# Substitutions in a nanobody against a PqqD family protein

The target, a PqqD family protein from Myxococcia: MSGKQAKGGGKAKGGGKERRYRRHPDVAHRIIDGTAVIVVPATQSMHTLNEVGSFIWQSCEGKTEAEIVEAIVAEFEVDEATARADFAAFAADLIEKKMLVAQQE

The starting nanobody, numbered sequentially along its chain: QVQLQESGGGLVQPGGSLRLSCAASGSISSIFAIGWYRQVPGKERELVATIRSLGSPKFADSARGRFTISRGNAKNTVYLQMNNLKPEDTAVYYCWSTGFIDPGVETWGQGTQVTVSS

The predicted pose of the binder on its target:
Amino acid sequence: MSGKQAKGGGKAKGGGKERRYRRHPDVAHRIIDGTAVIVVPATQSMHTLNEVGSFIWQSCEGKTEAEIVEAIVAEFEVDEATARADFAAFAADLIEKKMLVAQQE
Amino acid sequence: QVQLQESGGGLVQPGGSLRLSCAASGSISSIFAIGWYRQVPGKERELVATIRSLGSPKFADSARGRFTISRGNAKNTVYLQMNNLKPEDTAVYYCWSTGFIDPGVETWGQGTQVTVSS
Repeated sequence: MSGKQAKGGGKAKGGGKERRYRRHPDVAHRIIDGTAVIVVPATQSMHTLNEVGSFIWQSCEGKTEAEIVEAIVAEFEVDEATARADFAAFAADLIEKKMLVAQQE
Repeated sequence: QVQLQESGGGLVQPGGSLRLSCAASGSISSIFAIGWYRQVPGKERELVATIRSLGSPKFADSARGRFTISRGNAKNTVYLQMNNLKPEDTAVYYCWSTGFIDPGVETWGQGTQVTVSS
């Protein structure tokens, strides 16, 4: 794309909202020695996340994919394309498990 | 669930090469790391090489410089190129994976035999 969607100043306020990620409102979680432990009442399950998943979990609230990918690249010395693909797969899995939501805001 | 299927093992002379393949299949789990362990009878499985979704490949000291790990065109296949093979590389080689979610729930293939012998 040769330019930004919002380059026309007049559409910035009424233009496309961005998809933002939030922890599912019905889960409970704790961070225990850097590890996210998440209880999901809707599916009657409990999950833990690895180091990278726990970092994303702690840093994702209210952020766009671009912001989250930027945080991953800064923390883990990975290229952007890899970080984006892996985040997309991880987020989709969390959404399926009722742990994360993505909303236009 | 993830399922892992190895192939490419066999008999090779010292100094030779083999390429192992691991095909991952199954559910929509988000694989964080996939790679290879090996086991000599009577010993514990030991890491050979892994490739992480968000990081550089990791190698055991015994494999560094001789082995290369890579992904296929699809993200569901991983290869171990083993060069300059030595008799001490003789083992059953297992494909292994772990996810971002519930990393203690590991997945293992059934193993493929590599024999380095004259």

All structures and binding changes here are computed predictions, not measurements.

## 1. Position 32

Leucine in place of the binder's Phe32 would impair recognition of the target. True?

True, predicted recognition is badly impaired. In CDR1, Phe32 rests against the target's Asn50 and Val52, whereas the leucine variant has no reliable pose. This patch may need a flat ring. The starting design remains the reference, the best so far.

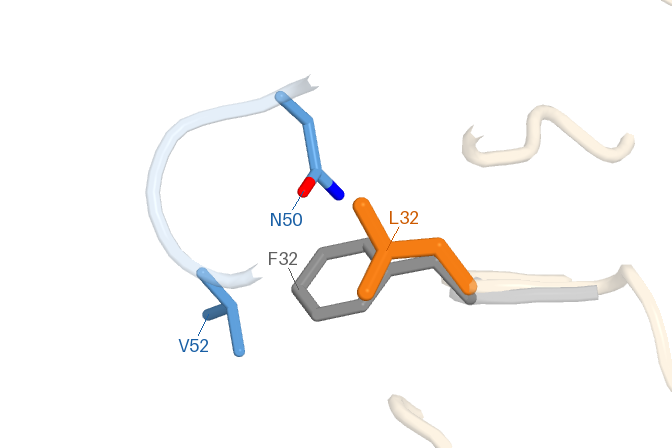
Phe32 (gray) and its leucine replacement (orange), overlaid in the earlier pose, with target Asn50 and Val52 (blue). The close-ups each come from a single predicted structure, whose polar contacts are dashed; some don't hold up in repeat predictions, and the text doesn't count them.

## 2. Position 103

Would threonine in place of Pro103 make a stronger or a weaker binder?

Much weaker, the prediction suggests. This CDR3 proline lies against the target's Leu49 and Asn50; with threonine, the binder's placement becomes uncertain. Proline restricts the backbone and may hold the loop in shape.

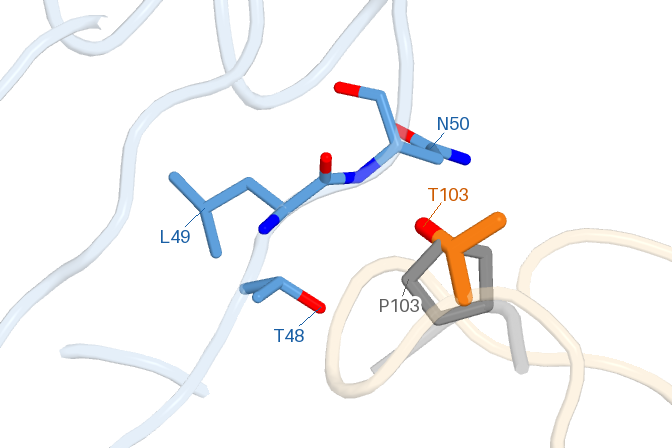
Threonine replacing Pro103, with target Thr48, Leu49 and Asn50.

## 3. Position 54

Would a binder with lysine in place of Leu54 be preferred over the reference?

No, the reference is predicted to bind far better. From CDR2, Leu54 reaches the target's Val52, Ile72, Val78, Ala83 and Asp86. The lysine variant cannot be placed with confidence, plausibly because this mostly nonpolar pocket accommodates a charge poorly.

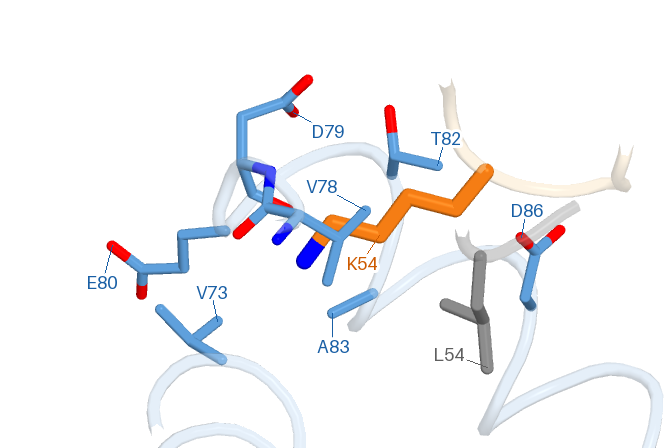
Lysine replacing Leu54, overlaid in the earlier pose, with target Val78, Ala83 and Asp86.

## 4. Position 100

Does aspartate in place of the binder's Phe100 favor or disfavor binding?

It strongly disfavors modelled binding. This CDR3 residue keeps its backbone hydrogen bond with the target's Asn50 and its contact with Phe90, but loses Val52. A short, charged side chain probably covers that hydrophobic surface less well than a ring.

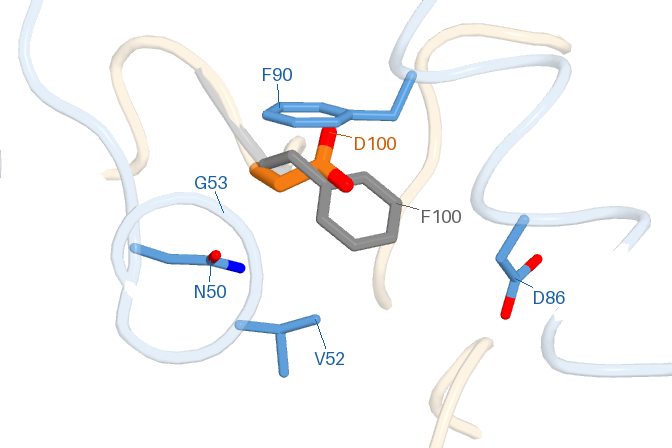
Aspartate replacing Phe100, with target Asn50, Val52 and Phe90.

## 5. Positions 32 and 103

Would you expect alanine in place of Phe32 and serine in place of Pro103 to help this binder engage?

No, they are expected to hinder it severely. The original rings meet the target's Leu49, Asn50 and Val52 between them, and without them no dependable pose emerges. Lost packing or a looser CDR3 could be responsible.

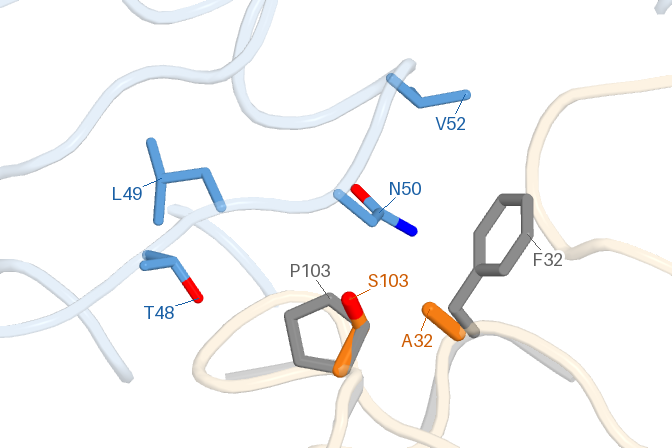
Alanine replacing Phe32 and serine replacing Pro103, with target Leu49, Asn50 and Val52.

## 6. Positions 28 and 30

Arginine in place of the binder's Ile28, with phenylalanine in place of Ser30, would impair recognition. True?

True, computed recognition declines. In CDR1, Arg28 grazes the target's Ala89 where isoleucine has no consistent contact, and Phe30 presses on target Asp93, which serine only brushes. However, CDR2 loses contacts, Ser53 with target Asp86 and Leu54 with target Ala83. One loop seems to gain at another's expense.

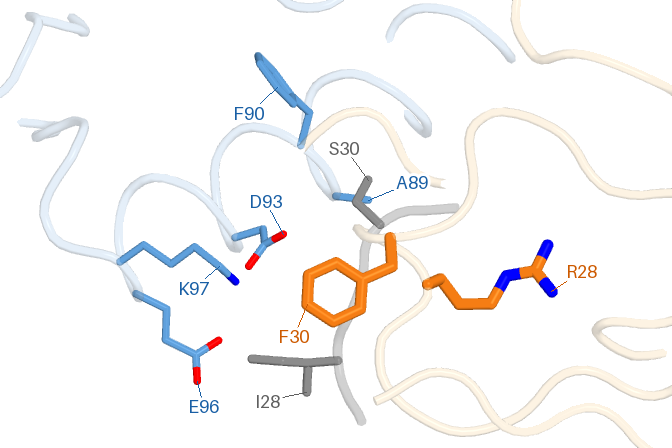
Arginine replacing Ile28 and phenylalanine replacing Ser30, with target Ala89 and Asp93.

## 7. Position 53

Would alanine in place of Ser53 make the binder a stronger or a weaker candidate?

Stronger, according to the prediction, and this variant becomes the reference. Both residues sit in CDR2 against the target's Asp86, so the contacts do not explain the gain. Removing the hydroxyl may ease a tight fit.

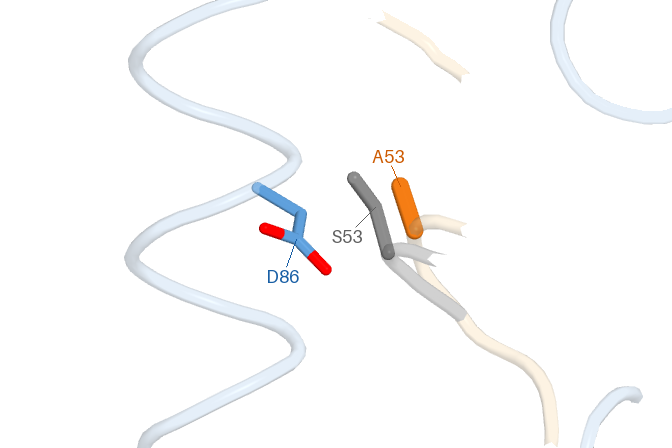
Alanine replacing Ser53, with target Asp86.

## 8. Positions 32 and 53

Would a binder with tryptophan in place of Phe32 and aspartate in place of Ala53 be preferred over the reference?

No, predicted binding is far better for the reference. Trp32 retains the target's Val52 but loses Asn50, while Asp53 brings a negative charge beside target Asp86. The binder's Phe100 and Ile101 also leave target Val52 and Asp93, respectively. Repulsion and bulk are both plausible causes, and this step cannot separate them.

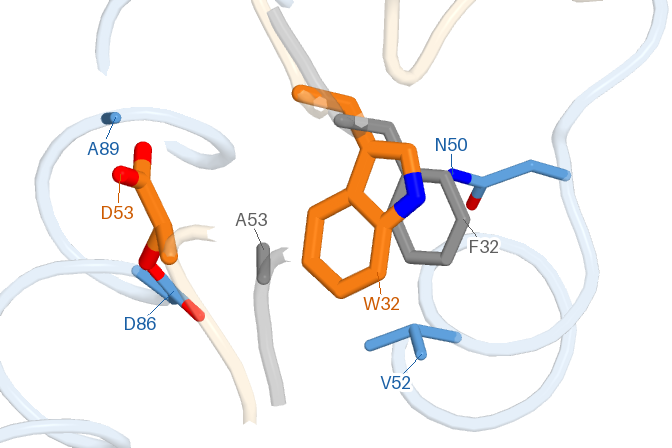
Tryptophan replacing Phe32 and aspartate replacing Ala53, with target Asn50, Val52 and Asp86.

## 9. Position 101

Does tryptophan in place of the binder's Ile101 favor or disfavor binding?

It heavily disfavors predicted binding. In CDR3, Ile101 nestles among the target's His47, Leu49, Asp93, Leu94 and Lys97, between a strand and a helix. Tryptophan leaves the pose unresolved, perhaps because its double ring is too large for that space.

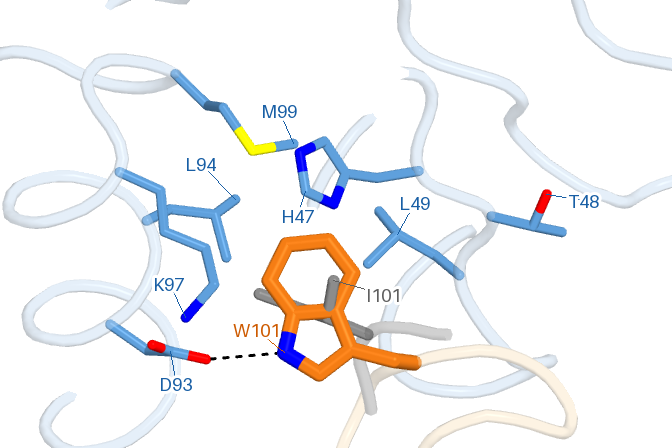
Tryptophan replacing Ile101, with target His47, Leu49, Leu94 and Lys97.

## 10. Position 100

Would you expect tyrosine in place of Phe100 to help this binder engage?

No, it is predicted to hinder engagement. Tyrosine preserves the contacts with the target's Asn50, Val52 and Phe90 and adds a hydrogen bond to Asp86. Meanwhile, the binder's Leu54 loses its backbone hydrogen bond to that same aspartate. The hydroxyl may compete with an existing interaction.

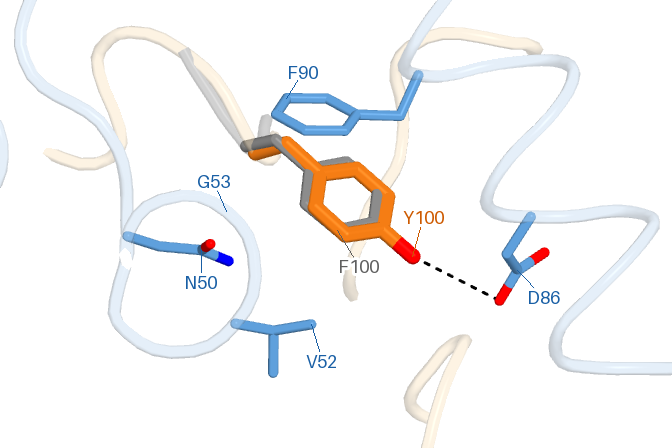
Tyrosine replacing Phe100, with target Val52, Asp86 and Phe90.

## 11. Position 29

Leucine in place of the binder's Ser29 would impair recognition. True?

True, modelled recognition falls sharply. Ser29 in CDR1 skims the target's Ala89, and leucine extends that light contact to Ala92 and Asp93. The pose shifts: Phe100 gains target Asp86, but Ala53 loses it, and Leu54 parts from target Val52 and Ile72. Glancing contacts seem poor compensation for unseating CDR2.

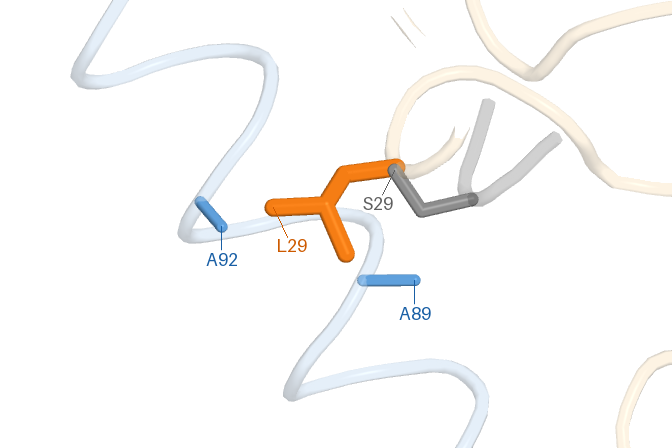
Leucine replacing Ser29, with target Ala89 and Ala92.

## 12. Positions 100 and 103

Would histidine in place of Phe100 and glutamine in place of Pro103 make a stronger or a weaker binder?

Far weaker, by prediction. Together, the original CDR3 residues cover the target's Leu49, Asn50, Val52 and Phe90; the variant has no trustworthy placement. A more polar ring, a more flexible backbone or both could account for this.

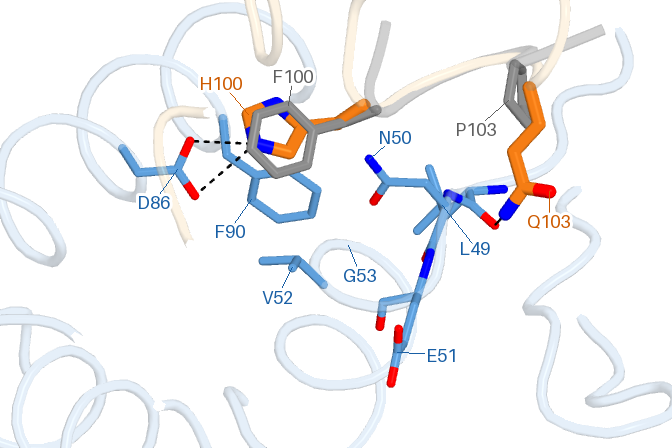
Histidine replacing Phe100 and glutamine replacing Pro103, with target Leu49, Asn50 and Phe90.

## 13. Position 53

Would a binder with asparagine in place of Ala53 be preferred over the reference?

No, the reference is expected to bind much better. Asparagine still meets the target's Asp86, but the binder's Phe100 loses target Val52. Since asparagine is neutral, the result suggests that extra size or polarity is costly here even without charge repulsion.

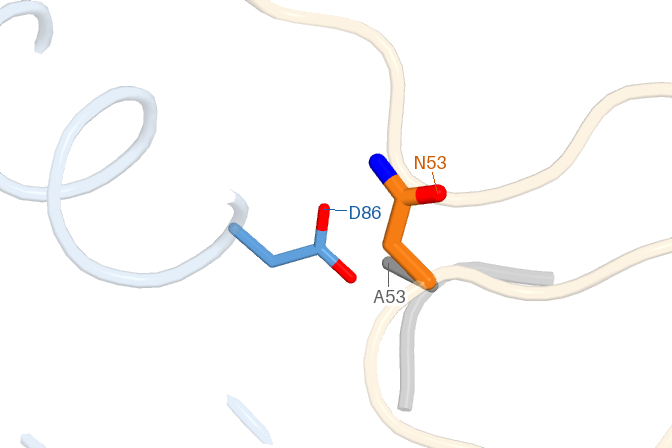
Asparagine replacing Ala53, with target Asp86.

## 14. Positions 100 and 102

Do tyrosine in place of the binder's Phe100 and glutamate in place of Asp102 favor or disfavor binding?

They greatly disfavor computed binding. Tyr100 keeps phenylalanine's contacts, and Glu102 keeps aspartate's hydrogen bonds with the target's His47 and Thr48. Yet Leu54 loses both its packing and its hydrogen bond with target Asp86, and Ile101 loses target Asp93. Tyrosine alone costs less in step 10, so the longer acid may add strain to CDR3.

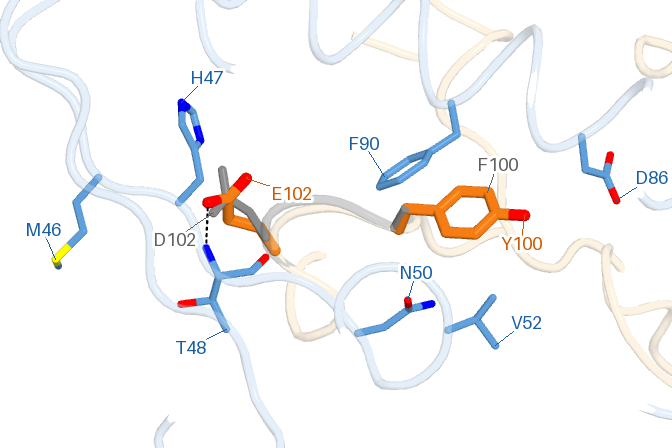
Tyrosine replacing Phe100 and glutamate replacing Asp102, with target His47, Thr48 and Phe90.

## 15. Positions 29 and 104

Would you expect asparagine in place of Ser29 and aspartate in place of Gly104 to help this binder engage?

Yes, they are predicted to help, and both join Ala53 in the reference. Asn29 turns a faint touch on the target's Ala89 into firm contact, although Ile101 loses target Asp93. Position 104 in CDR3 has no lasting target contact before or after, but could influence loop shape. Neither substitution can be credited alone.

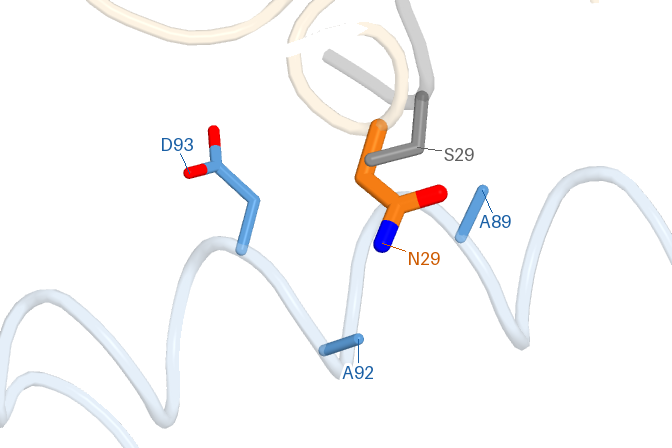
Asparagine replacing Ser29, with target Ala89, Ala92 and Asp93.

## 16. Position 100

Tryptophan in place of the binder's Phe100 would impair recognition. True?

Not true; predicted recognition improves, making this the reference. Trp100 keeps the backbone bond with the target's Asn50 and the contact with Phe90, and also leans on Asp86. The binder's Asn29, Leu54 and Ile101 gain target Ala92, Phe76 and Met99, respectively. A broader ring without tyrosine's hydroxyl seems to seat all three loops more closely.

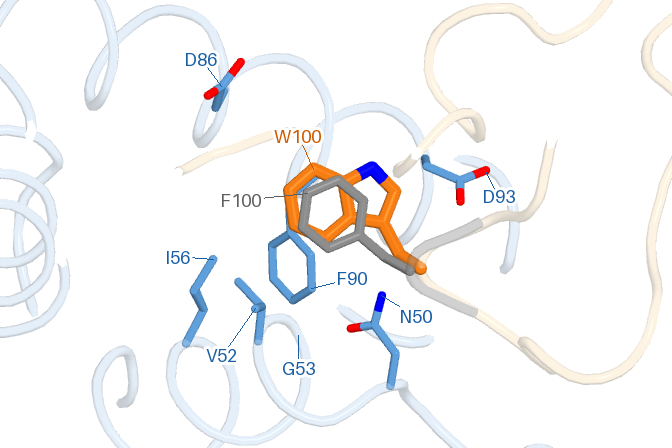
Tryptophan replacing Phe100, with target Asn50, Asp86 and Phe90.

## 17. Positions 29 and 54

Would arginine in place of both Asn29 and Leu54 make a stronger or a weaker binder?

Much weaker, as modelled. Arg29 loses the target's Ala89 but forms a salt bridge with Glu96, and the binder's Arg52 forms another with target Asp86, which Ala53 no longer touches. Arg54 gives up the pocket at target Val52, Ile72 and Phe76 for Thr82 and Ala85. The ion pairs and some added CDR3 packing apparently cannot replace a hydrophobic anchor, though either substitution may contribute.

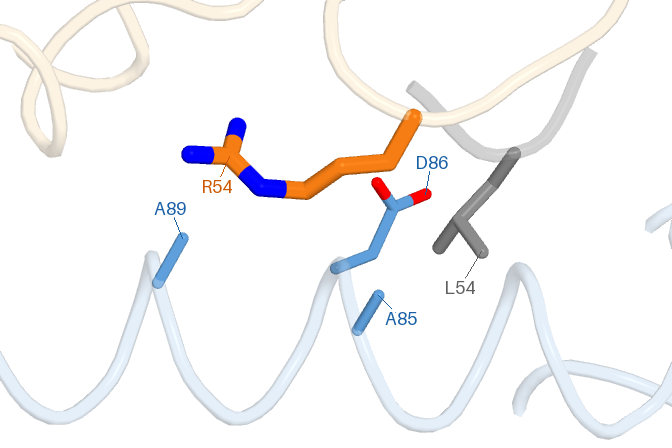
Arginine replacing Leu54, with the old binder overlaid on the new pose beside target Ala85, Asp86 and Ala89.

## 18. Position 53

Would a binder with valine in place of Ala53 be preferred over the reference?

No, the reference has better predicted binding. Valine loses alanine's contact with the target's Asp86, and neighboring Leu54 loses its packing and hydrogen bond there, although Trp100 gains target Val52. Even a nonpolar side chain seems too bulky here once it branches.

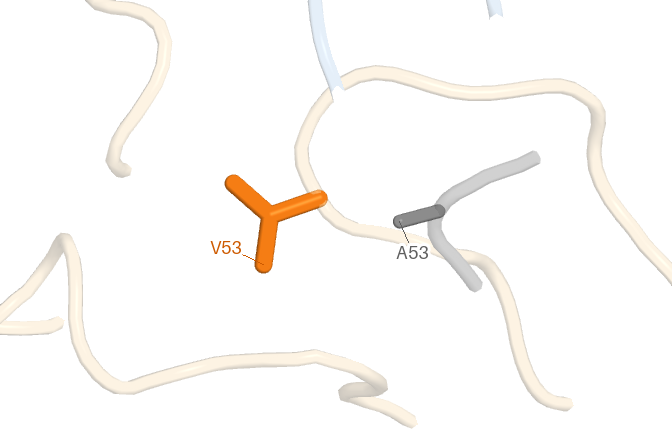
Valine replacing Ala53, with the old binder overlaid on the new pose.

## What the predictions favor

The best design comes from step 16. It carries Asn29, Ala53, Trp100 and Asp104, and is predicted to bind far better than the starting nanobody, with a confidently modelled interface.

Its sequence: QVQLQESGGGLVQPGGSLRLSCAASGSINSIFAIGWYRQVPGKERELVATIRALGSPKFADSARGRFTISRGNAKNTVYLQMNNLKPEDTAVYYCWSTGWIDPDVETWGQGTQVTVSS

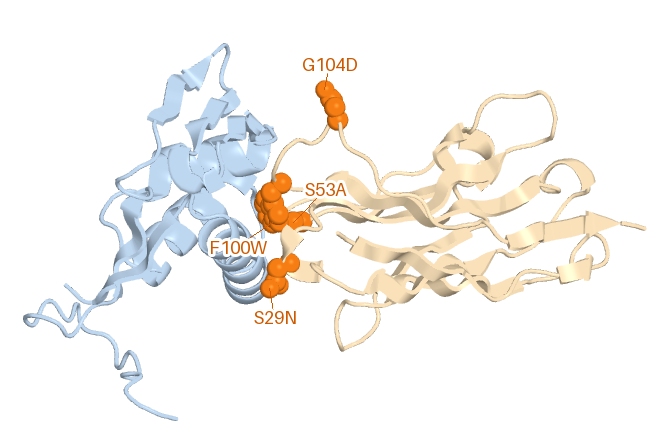
The final complex, with the target pale blue, the binder pale orange and the substituted side chains as orange spheres.

The predictions favor an interface built around the binder's CDR3. Position 100 suits a large aromatic against target Phe90, with tryptophan ahead of phenylalanine, and phenylalanine ahead of tyrosine. Ile101 supplies a moderately sized hydrophobic group, Asp102 a short acid bonding to target His47 and Thr48, and Pro103 a rigid ring beside target Asn50.

In CDR2, they favor nonpolar Leu54 in the target's hydrophobic pocket and small Ala53 against target Asp86. In CDR1, they favor Phe32 on target Asn50 and Val52, while Asn29 is supported only together with Asp104.

They discourage charge at binder positions 54 and 100, added bulk at 53 and 101, leucine at 29, and replacement of Phe32 or Pro103. They also weigh against new hydrogen bonds or salt bridges that come at the cost of Leu54's contacts.